# Side-chain edits in a minibinder against flavodoxin

A phenylalanine on a helix of a Methanobacteriaceae flavodoxin lies against both helices of a 69-residue minibinder and marks the site examined here. All structures and effects on binding described below are computed, and none is measured.

Target sequence: MKTAIIYVSSHHGNTKKVLDVMAYSNDIDLLKISEAKKTDFSVYDAIGFASGIYFHKFHKGIEKLASEIDLTGKKVFTVYTCGINYINYARGIQKTIRSQDCEFIGGFSCRGYDTYGFFEKIGGIAKNHPNEKDFRKAREFIKNNLR

Starting binder sequence: PTEKEAREEMAKEATMMMAILADIVEAISRILKNYGGYLSEEAKKELNSQIDIKLAIIKALSNLKEELE

Co-folded model of the target and the binder:
């Protein structure tokens, strides 16, 4: 299953670390937003949207692409990392995905080292994340949904 | 409950508390940003103190969660 994951990863690179584990030994292309704007998605069977969570929101540039790319007939999923993994921070983008004629196959999330905004004052949270347990779960997500 | 079950429940409670405290910090921050010009220096100092207190609690809860892992 040929897969593209469109991503933004900043801060401590938490999301990119997870995506590198997902792409290892898999038919997965990791695309930044600028690369995705130049990509013909007709060649992909599955599309992932990935971002870190800051201010409780998925990255707006990724959400915009989810509304602009023709997802018809594709398997679609979301990936995010966050300092506090309490609610589904991808709810908005998942609603956008579900509004298209595609198959939403699930979302993956885990904690990541977060010094954004106010967390900087206390030296961050989730310093030991993503960890090997998170990576194992990320591999399982890909195996169960894209193979 | 088993030790594993107790640890899992503690982690869930810690996560919920961290999320609530983070929302309160953001709400206080919005008051300071949007209405700070109408506040006395004493009121602003107290609101900033409340942010600091809640961030310290968030840090303690985050450390607890990592200990439980």
């Amino acid at each position: 299953m040929k897969t593209a994951i469109i991503y933004v990863s900043s801060h401590h690179g938490n999301t990119k670390k997870v995506l590198d584990v997902m792409a290892y030994s898999n038919d997965i292309d990791l695309l930044k937003i600028s690369e995705a704007k130049k990509t013909d998605f007709s060649v992909y069977d599955a599309i992932g949207f990935a971002s870190g969570i800051y201010f409780h929101k998925f990255h707006k540039g990724i959400e915009k692409l989810a509304s602009e790319i023709d997802l018809t007939g594709k398997k679609v999923f979301t990936v995010y990392t966050c300092g506090i993994n309490y609610i589904n921070y991808a709810r908005g983008i998942q609603k956008t995905i579900r509004s298209q004629d595609c198959e939403f196959i699930g979302g993956f999330s885990c904690r990541g080292y977060d010094t954004y905004g106010f967390f900087e004052k206390i030296g961050g949270i989730a310093k030991n994340h993503p960890n090997e347990k998170d990576f194992r779960k990320a591999r399982e997500f890909i195996k169960n949904n894209l193979r | 409950p088993t030790e594993k079950e107790a640890r899992e429940e503690m982690a869930k409670e810690a996560t919920m508390m961290m999320a609530i405290l983070a929302d309160i910090v953001e709400a206080i921050s919005r008051i300071l940003k949007n209405y700070g010009g109408y506040l006395s220096e004493e009121a602003k100092k107290e609101l900033n103190s409340q942010i600091d207190i809640k961030l310290a609690i968030i840090k303690a809860l985050s450390n607890l969660k990592e200990e439980l892992e």

That phenylalanine, Phe118, meets binder residues Val25, Ser29, Ile51 and Leu55. The binder's first helix also covers target Ile84 and Tyr86, while its second runs past target Phe119, Lys121 and Ile122 toward Arg111. Each candidate carries one edit to the baseline, the best binder so far, which is initially the starting design.

## Methionine 16 to arginine

The methionine 16 to arginine candidate, set against the baseline, is predicted to be an equivalent binder. Both side chains rest on target Tyr86 from the first helix, so the long aliphatic stem of arginine plausibly stands in for methionine. Binder Glu66 also gains a hydrogen bond to target Asn128, but the edit is not retained.

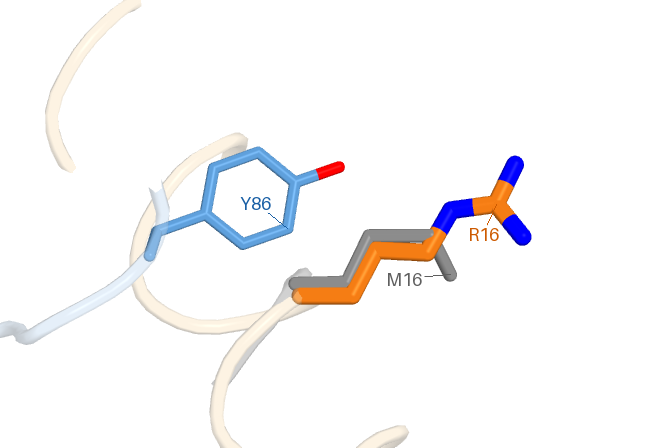
Methionine 16 (gray) to arginine (orange) is shown with target Tyr86 (blue). Each close-up shows one of several predicted models, with close polar atoms joined by dashes; the text counts only contacts that most of the models share.

## Threonine 15 to phenylalanine

For threonine 15 to phenylalanine, the computed result is a large loss of binding relative to the baseline. Threonine in the first helix lies against target Tyr86, whereas the candidate has no reliable bound arrangement. The ring may be too bulky for this space, and threonine stays.

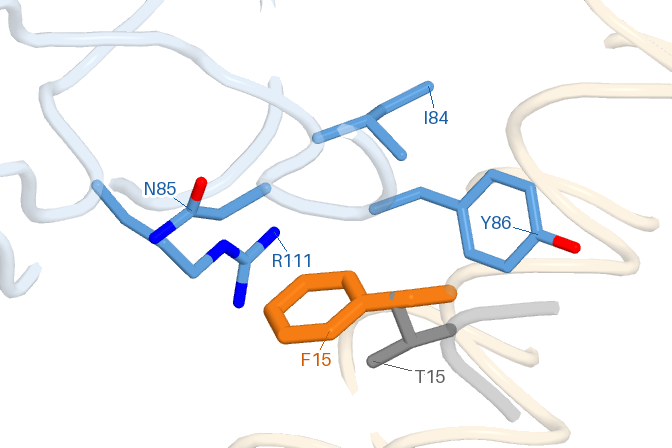
Threonine 15 to phenylalanine is shown with target Ile84, Asn85, Tyr86 and Arg111.

## Glutamate 66 to aspartate

Editing glutamate 66 to aspartate leaves predicted binding essentially as it was. From the second helix, glutamate only grazes target Ala126, Lys127 and Asn128, and the shorter acid makes similarly faint contact with target Arg111, Asn128 and His129. Binder Ser62 loses its hydrogen bond to Arg111 at no evident net cost. The baseline is unchanged.

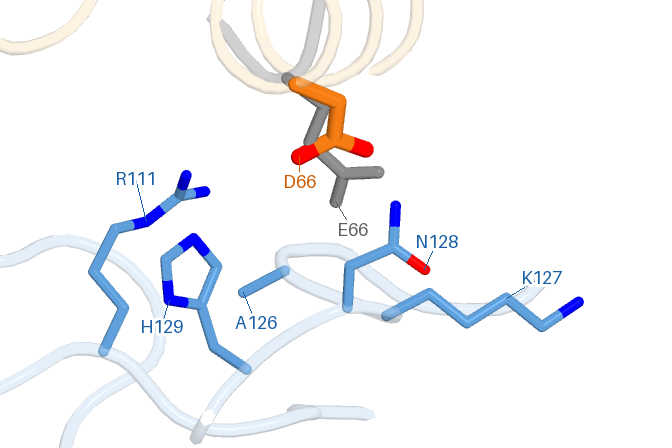
Glutamate 66 to aspartate is shown with target Arg111 and Ala126 through His129.

## Serine 29 to glycine

Compared with the baseline, the serine 29 to glycine candidate is predicted to be a stronger binder. Serine in the first helix sits against target Phe118, which glycine scarcely reaches. Removing a polar hydroxyl may let the ring settle more comfortably among its nonpolar neighbors. A hydrogen bond from binder Glu66 to target Asn128 also appears, although the same bond accompanies Arg16 without benefit. Gly29 enters the baseline.

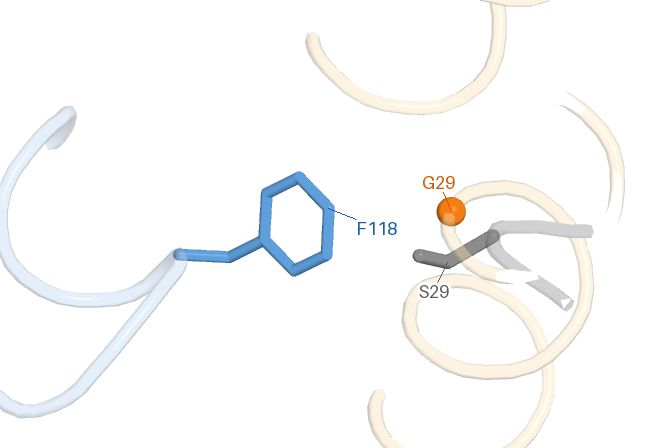
Serine 29 to glycine is shown with target Phe118.

## Leucine 55 to arginine

When binding is modelled for leucine 55 to arginine, the result is a severe loss. From the second helix, leucine fits against target Phe118, Lys121 and Ile122; with arginine, the binder cannot be placed with confidence. A positive charge probably suits neither the hydrophobic surface nor the nearby lysine. Leucine is kept.

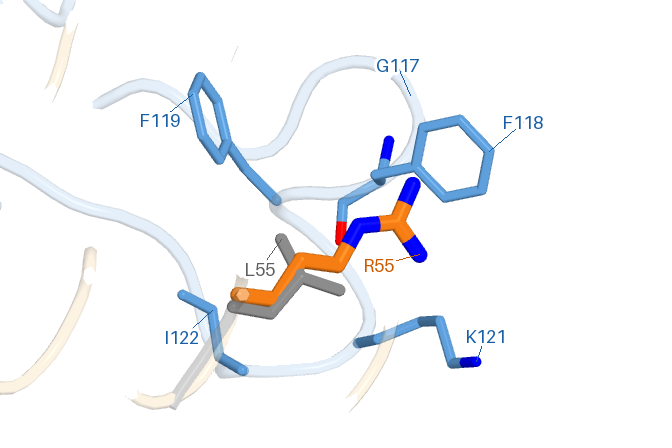
Leucine 55 to arginine is overlaid on the baseline pose, with target Phe118, Phe119, Lys121 and Ile122.

## Glutamate 69 to tyrosine

The expected effect of glutamate 69 to tyrosine is to reduce binding. At the binder's nonhelical tip, baseline Glu69 forms a salt bridge with target Arg111 and a hydrogen bond to target His129, while tyrosine finds no lasting partner. Binder Glu66 trades its bond to target Asn128 for a salt bridge with Arg111, and binder Lys65 no longer rests on that arginine. The new bridge apparently does not compensate, and the edit is dropped.

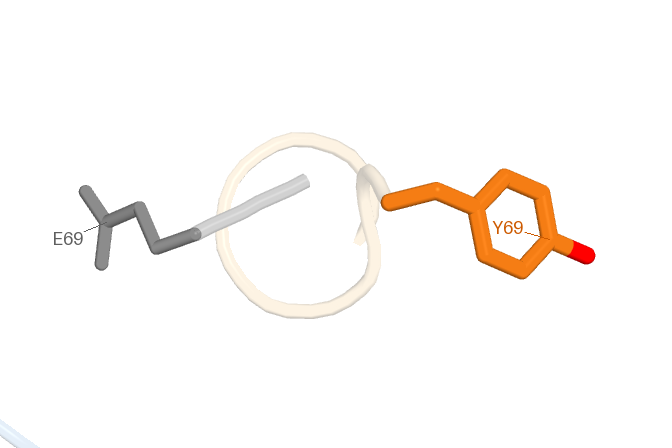
Glutamate 69 to tyrosine is shown with the baseline overlaid on the new pose and no target residue near enough to draw.

## Methionine 16 to valine

The methionine 16 to valine candidate is expected to bind about as well as the baseline. Valine preserves the contact with target Tyr86, although binder Asp23 loses a hydrogen bond to target His56. Together with the arginine result, this suggests that quite different side chains can supply the contact. Methionine remains.

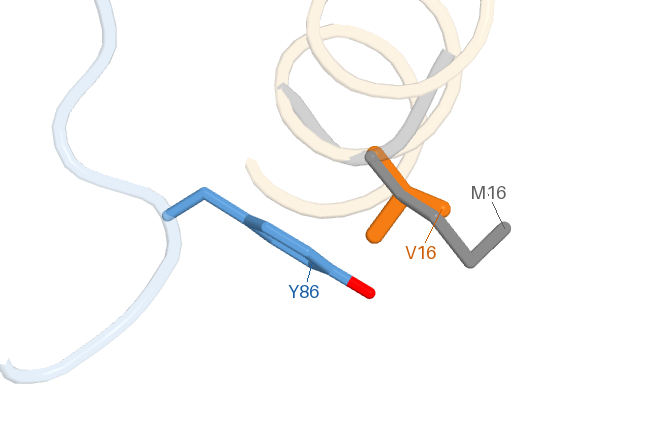
Methionine 16 to valine is shown with target Tyr86.

## Glutamate 26 to glutamine

For glutamate 26 to glutamine, the prediction is parity with the baseline. Acid and amide alike lean on target Phe55 and Phe118 from the first helix. Their shapes are nearly the same, and the charge seems to contribute little. The edit is not adopted.

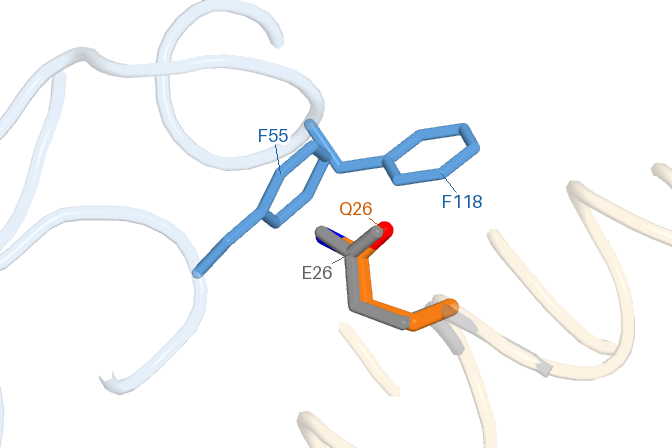
Glutamate 26 to glutamine is shown with target Phe55 and Phe118.

## Valine 25 to phenylalanine

Editing valine 25 to phenylalanine sharply reduces predicted binding. Valine in the first helix gives target Phe118 a compact nonpolar surface, and the candidate yields no dependable complex. Since both side chains are hydrophobic, crowding is the likelier cause. Valine stays.

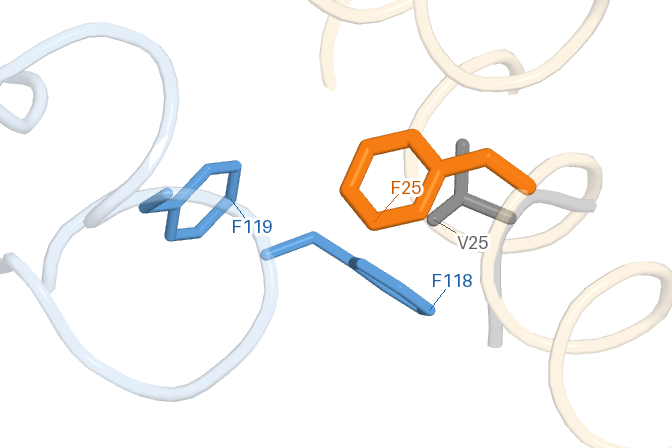
Valine 25 to phenylalanine is shown with target Phe118 and Phe119.

## Glutamate 69 to alanine

Set against the baseline, the glutamate 69 to alanine candidate is predicted to be a weaker binder. A methyl group cannot replace the polar links to target Arg111 and His129. Binder Lys65 also loses its contact with Arg111, and binder Glu66 its bond to target Asn128. A loss with so small a residue argues that bulk alone does not explain the tyrosine result. The baseline stands.

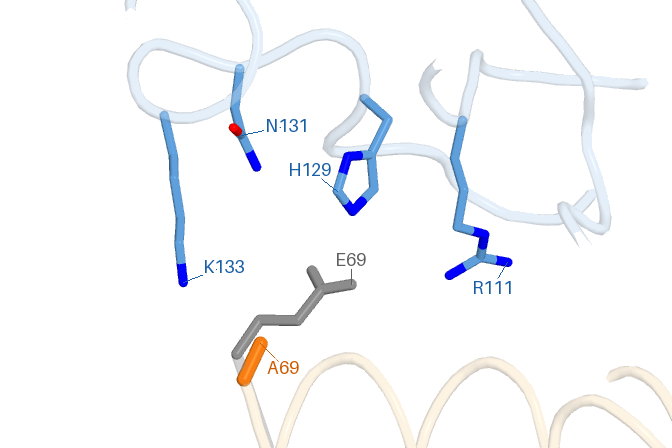
Glutamate 69 to alanine is shown with target Arg111, His129, Asn131 and Lys133.

## Glutamate 69 to serine

Binding computed for glutamate 69 to serine shows a loss relative to the baseline. Serine gives up target Arg111 and His129 and merely brushes target Lys133, while binder Glu66 again switches from target Asn128 to a salt bridge with Arg111. A short, neutral side chain appears to be a poor substitute despite its hydroxyl, and the edit is set aside.

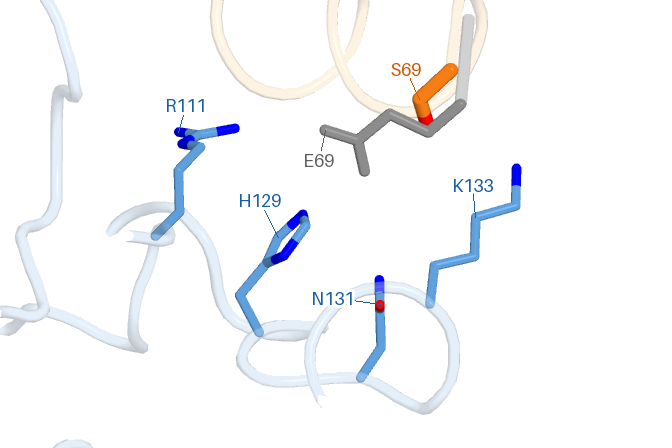
Glutamate 69 to serine is shown with target Arg111, His129, Asn131 and Lys133.

## Glutamate 69 to glutamine

The modelled effect of glutamate 69 to glutamine is to weaken binding. The salt bridge to target Arg111 disappears, the hydrogen bond to target His129 fades to a glancing contact, and binder Lys65 no longer lies on Arg111. Glutamine keeps the length of glutamate, so the missing negative charge best accounts for all the losses at this position. Glutamate is retained.

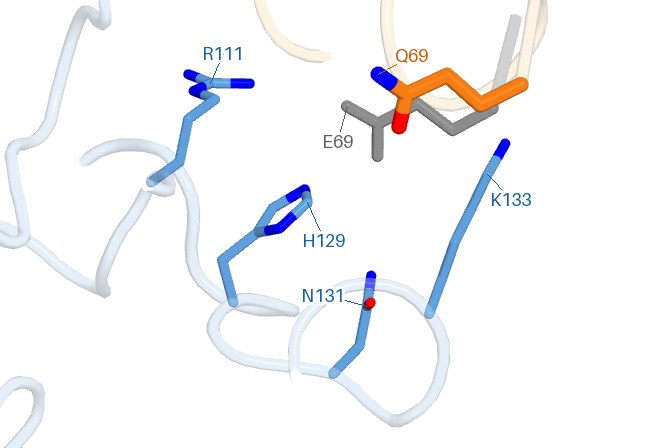
Glutamate 69 to glutamine is shown with target Arg111, His129, Asn131 and Lys133.

## Isoleucine 58 to asparagine

The isoleucine 58 to asparagine candidate is predicted to be a far weaker binder than the baseline. Isoleucine in the second helix covers target Phe119, and with asparagine the binder's placement becomes uncertain. The amide presumably offers too little nonpolar surface and is costly to bury. The edit is discarded.

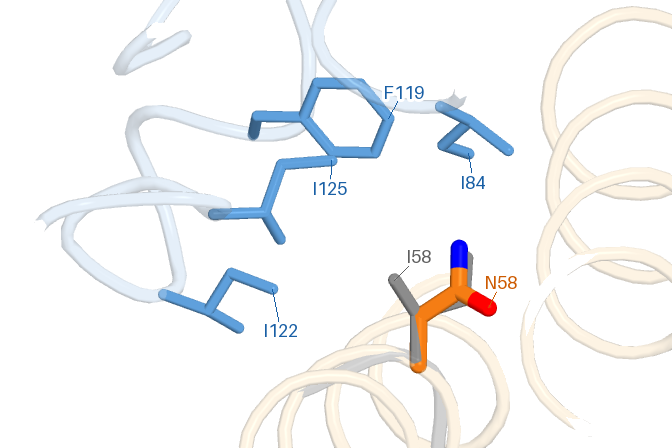
Isoleucine 58 to asparagine is overlaid on the baseline pose, with target Ile84, Phe119, Ile122 and Ile125.

## Isoleucine 58 to phenylalanine

For isoleucine 58 to phenylalanine, the computed result is a large loss relative to the baseline. No trustworthy bound arrangement emerges once a ring replaces the branched chain beside target Phe119. Read alongside asparagine, this suggests that the position needs a particular shape as well as hydrophobicity. Isoleucine stays.

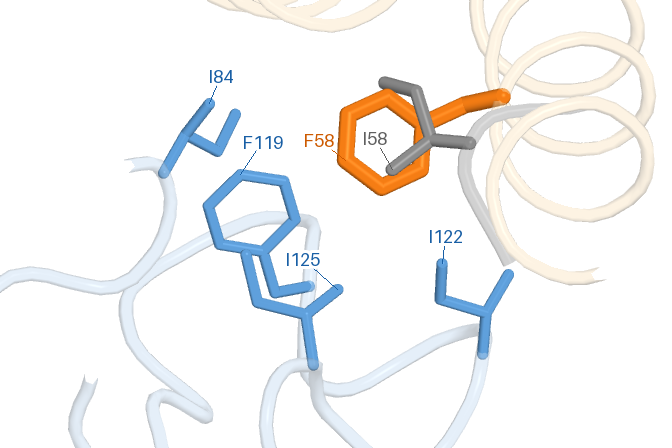
Isoleucine 58 to phenylalanine is shown with target Ile84, Phe119, Ile122 and Ile125.

## Glutamate 26 to asparagine

Editing glutamate 26 to asparagine leaves expected binding about where it was. The shorter side chain loses target Phe55 and only skims target Phe118. Binder Ala22 gains contact with target Phe119, while binder Ser62 loses its hydrogen bond to the backbone of target Ala126. These shifts may cancel, or position 26 may simply matter little. The baseline keeps glutamate.

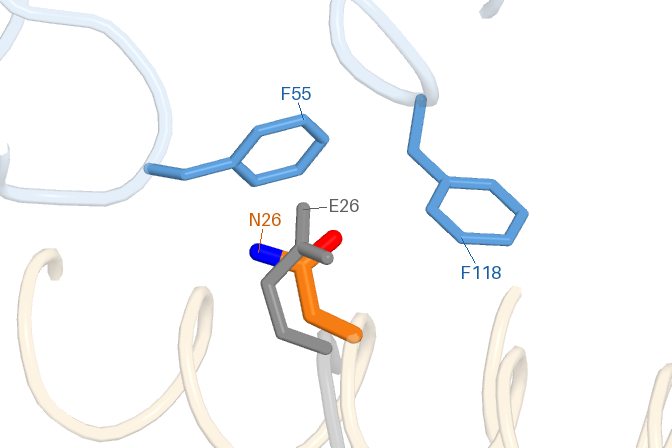
Glutamate 26 to asparagine is shown with target Phe55 and Phe118.

## Lysine 65 to valine

The lysine 65 to valine candidate, set against the baseline, is predicted to be a stronger binder. Lysine in the second helix lies along target Arg111, bringing like charges together, whereas neutral valine hardly meets it. Relief of that repulsion probably outweighs the lost packing. Binder Glu66 also gains contact with target His129, and binder Glu26 loses contact with target Phe55. Val65 joins Gly29 in the baseline.

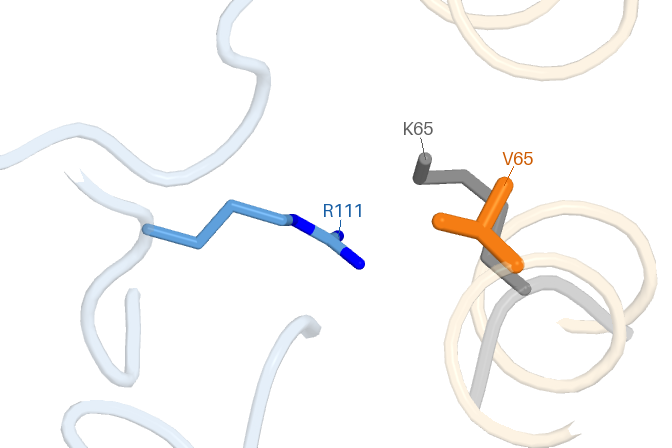
Lysine 65 to valine is shown with target Arg111.

## Glutamate 66 to aspartate, revisited

With Gly29 and Val65 present, glutamate 66 to aspartate gives predicted parity with the baseline. Glutamate hydrogen-bonds to target Asn128 and rests on target His129; aspartate instead forms a salt bridge with target Arg111 and a hydrogen bond to His129. The two arrangements seem to be of similar value, and glutamate remains.

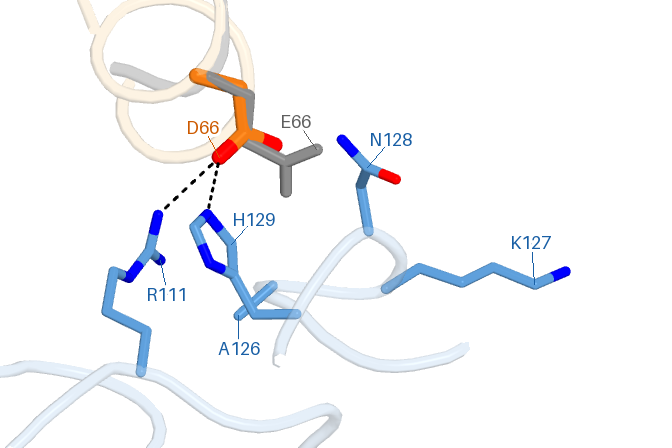
Glutamate 66 to aspartate is shown with target Arg111 and Ala126 through His129.

## Serine 62 to aspartate

The predicted effect of serine 62 to aspartate is to boost binding. At this second-helix position, a hydrogen bond to target Arg111 becomes a salt bridge, while the packing against target Ile125 and the bond to the backbone of target Ala126 persist. The gain plausibly comes from adding a complementary charge without losing the fit. Elsewhere, binder Met18 reaches Ile125, binder Lys59 loses a hydrogen bond to the backbone of target Ile122, and binder Glu66 no longer rests on target His129. Asp62 is carried forward.

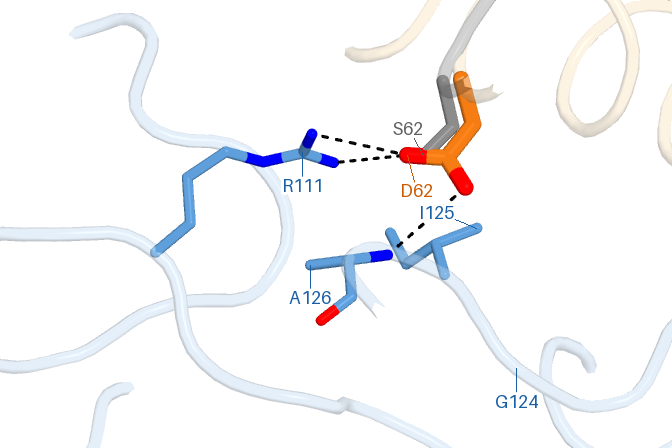
Serine 62 to aspartate is shown with target Arg111, Gly124, Ile125 and Ala126.

## Glycine 29, aspartate 62 and valine 65 together

The best design of the series combines serine 29 to glycine, lysine 65 to valine and serine 62 to aspartate. It is predicted to bind far better than the starting design, and its interface is modelled with confidence.

Final binder sequence: PTEKEAREEMAKEATMMMAILADIVEAIGRILKNYGGYLSEEAKKELNSQIDIKLAIIKALDNLVEELE

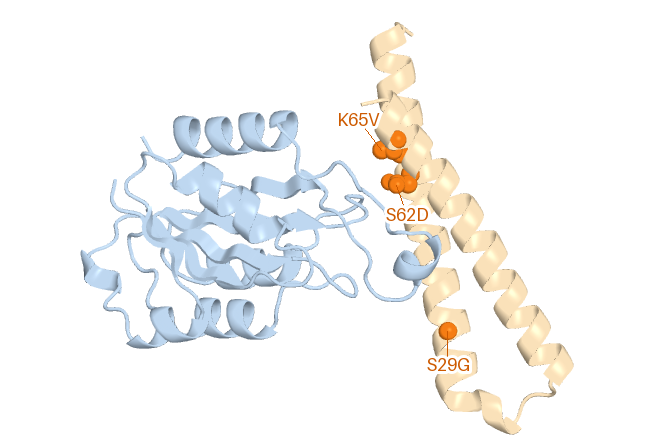
The whole final complex is shown with the target in pale blue, the binder in pale orange and the side chains that differ from the start as orange spheres.

## What this target wants from a binder

The predictions favor an aliphatic core of binder Val25, Leu55 and Ile58 over target Phe118, Phe119 and Ile122, with glycine preferred to serine at neighboring binder position 29. Beside target Tyr86, the binder's compact Thr15 is worth keeping, whereas position 16 accepts methionine, arginine or valine. Binder position 26 tolerates either amide, and position 66 either acid.

Around target Arg111, the predictions favor negative charge, with aspartate at binder position 62, glutamate at 69 and a neutral residue such as valine at 65. In the final model, Asp62 holds the salt bridge while Glu69 keeps its hydrogen bond to target His129. Binder Asp52 pairs with target Lys121 and binder Lys59 bonds to the backbone of target Gly124, but no candidate tests their importance.

The binder edits that the predictions most disfavor are phenylalanine at 15, 25 or 58, arginine at 55 and asparagine at 58, which suggests avoiding both added bulk and buried polarity at these close contacts. They also argue against removing the acid at position 69 or leaving a lysine beside target Arg111.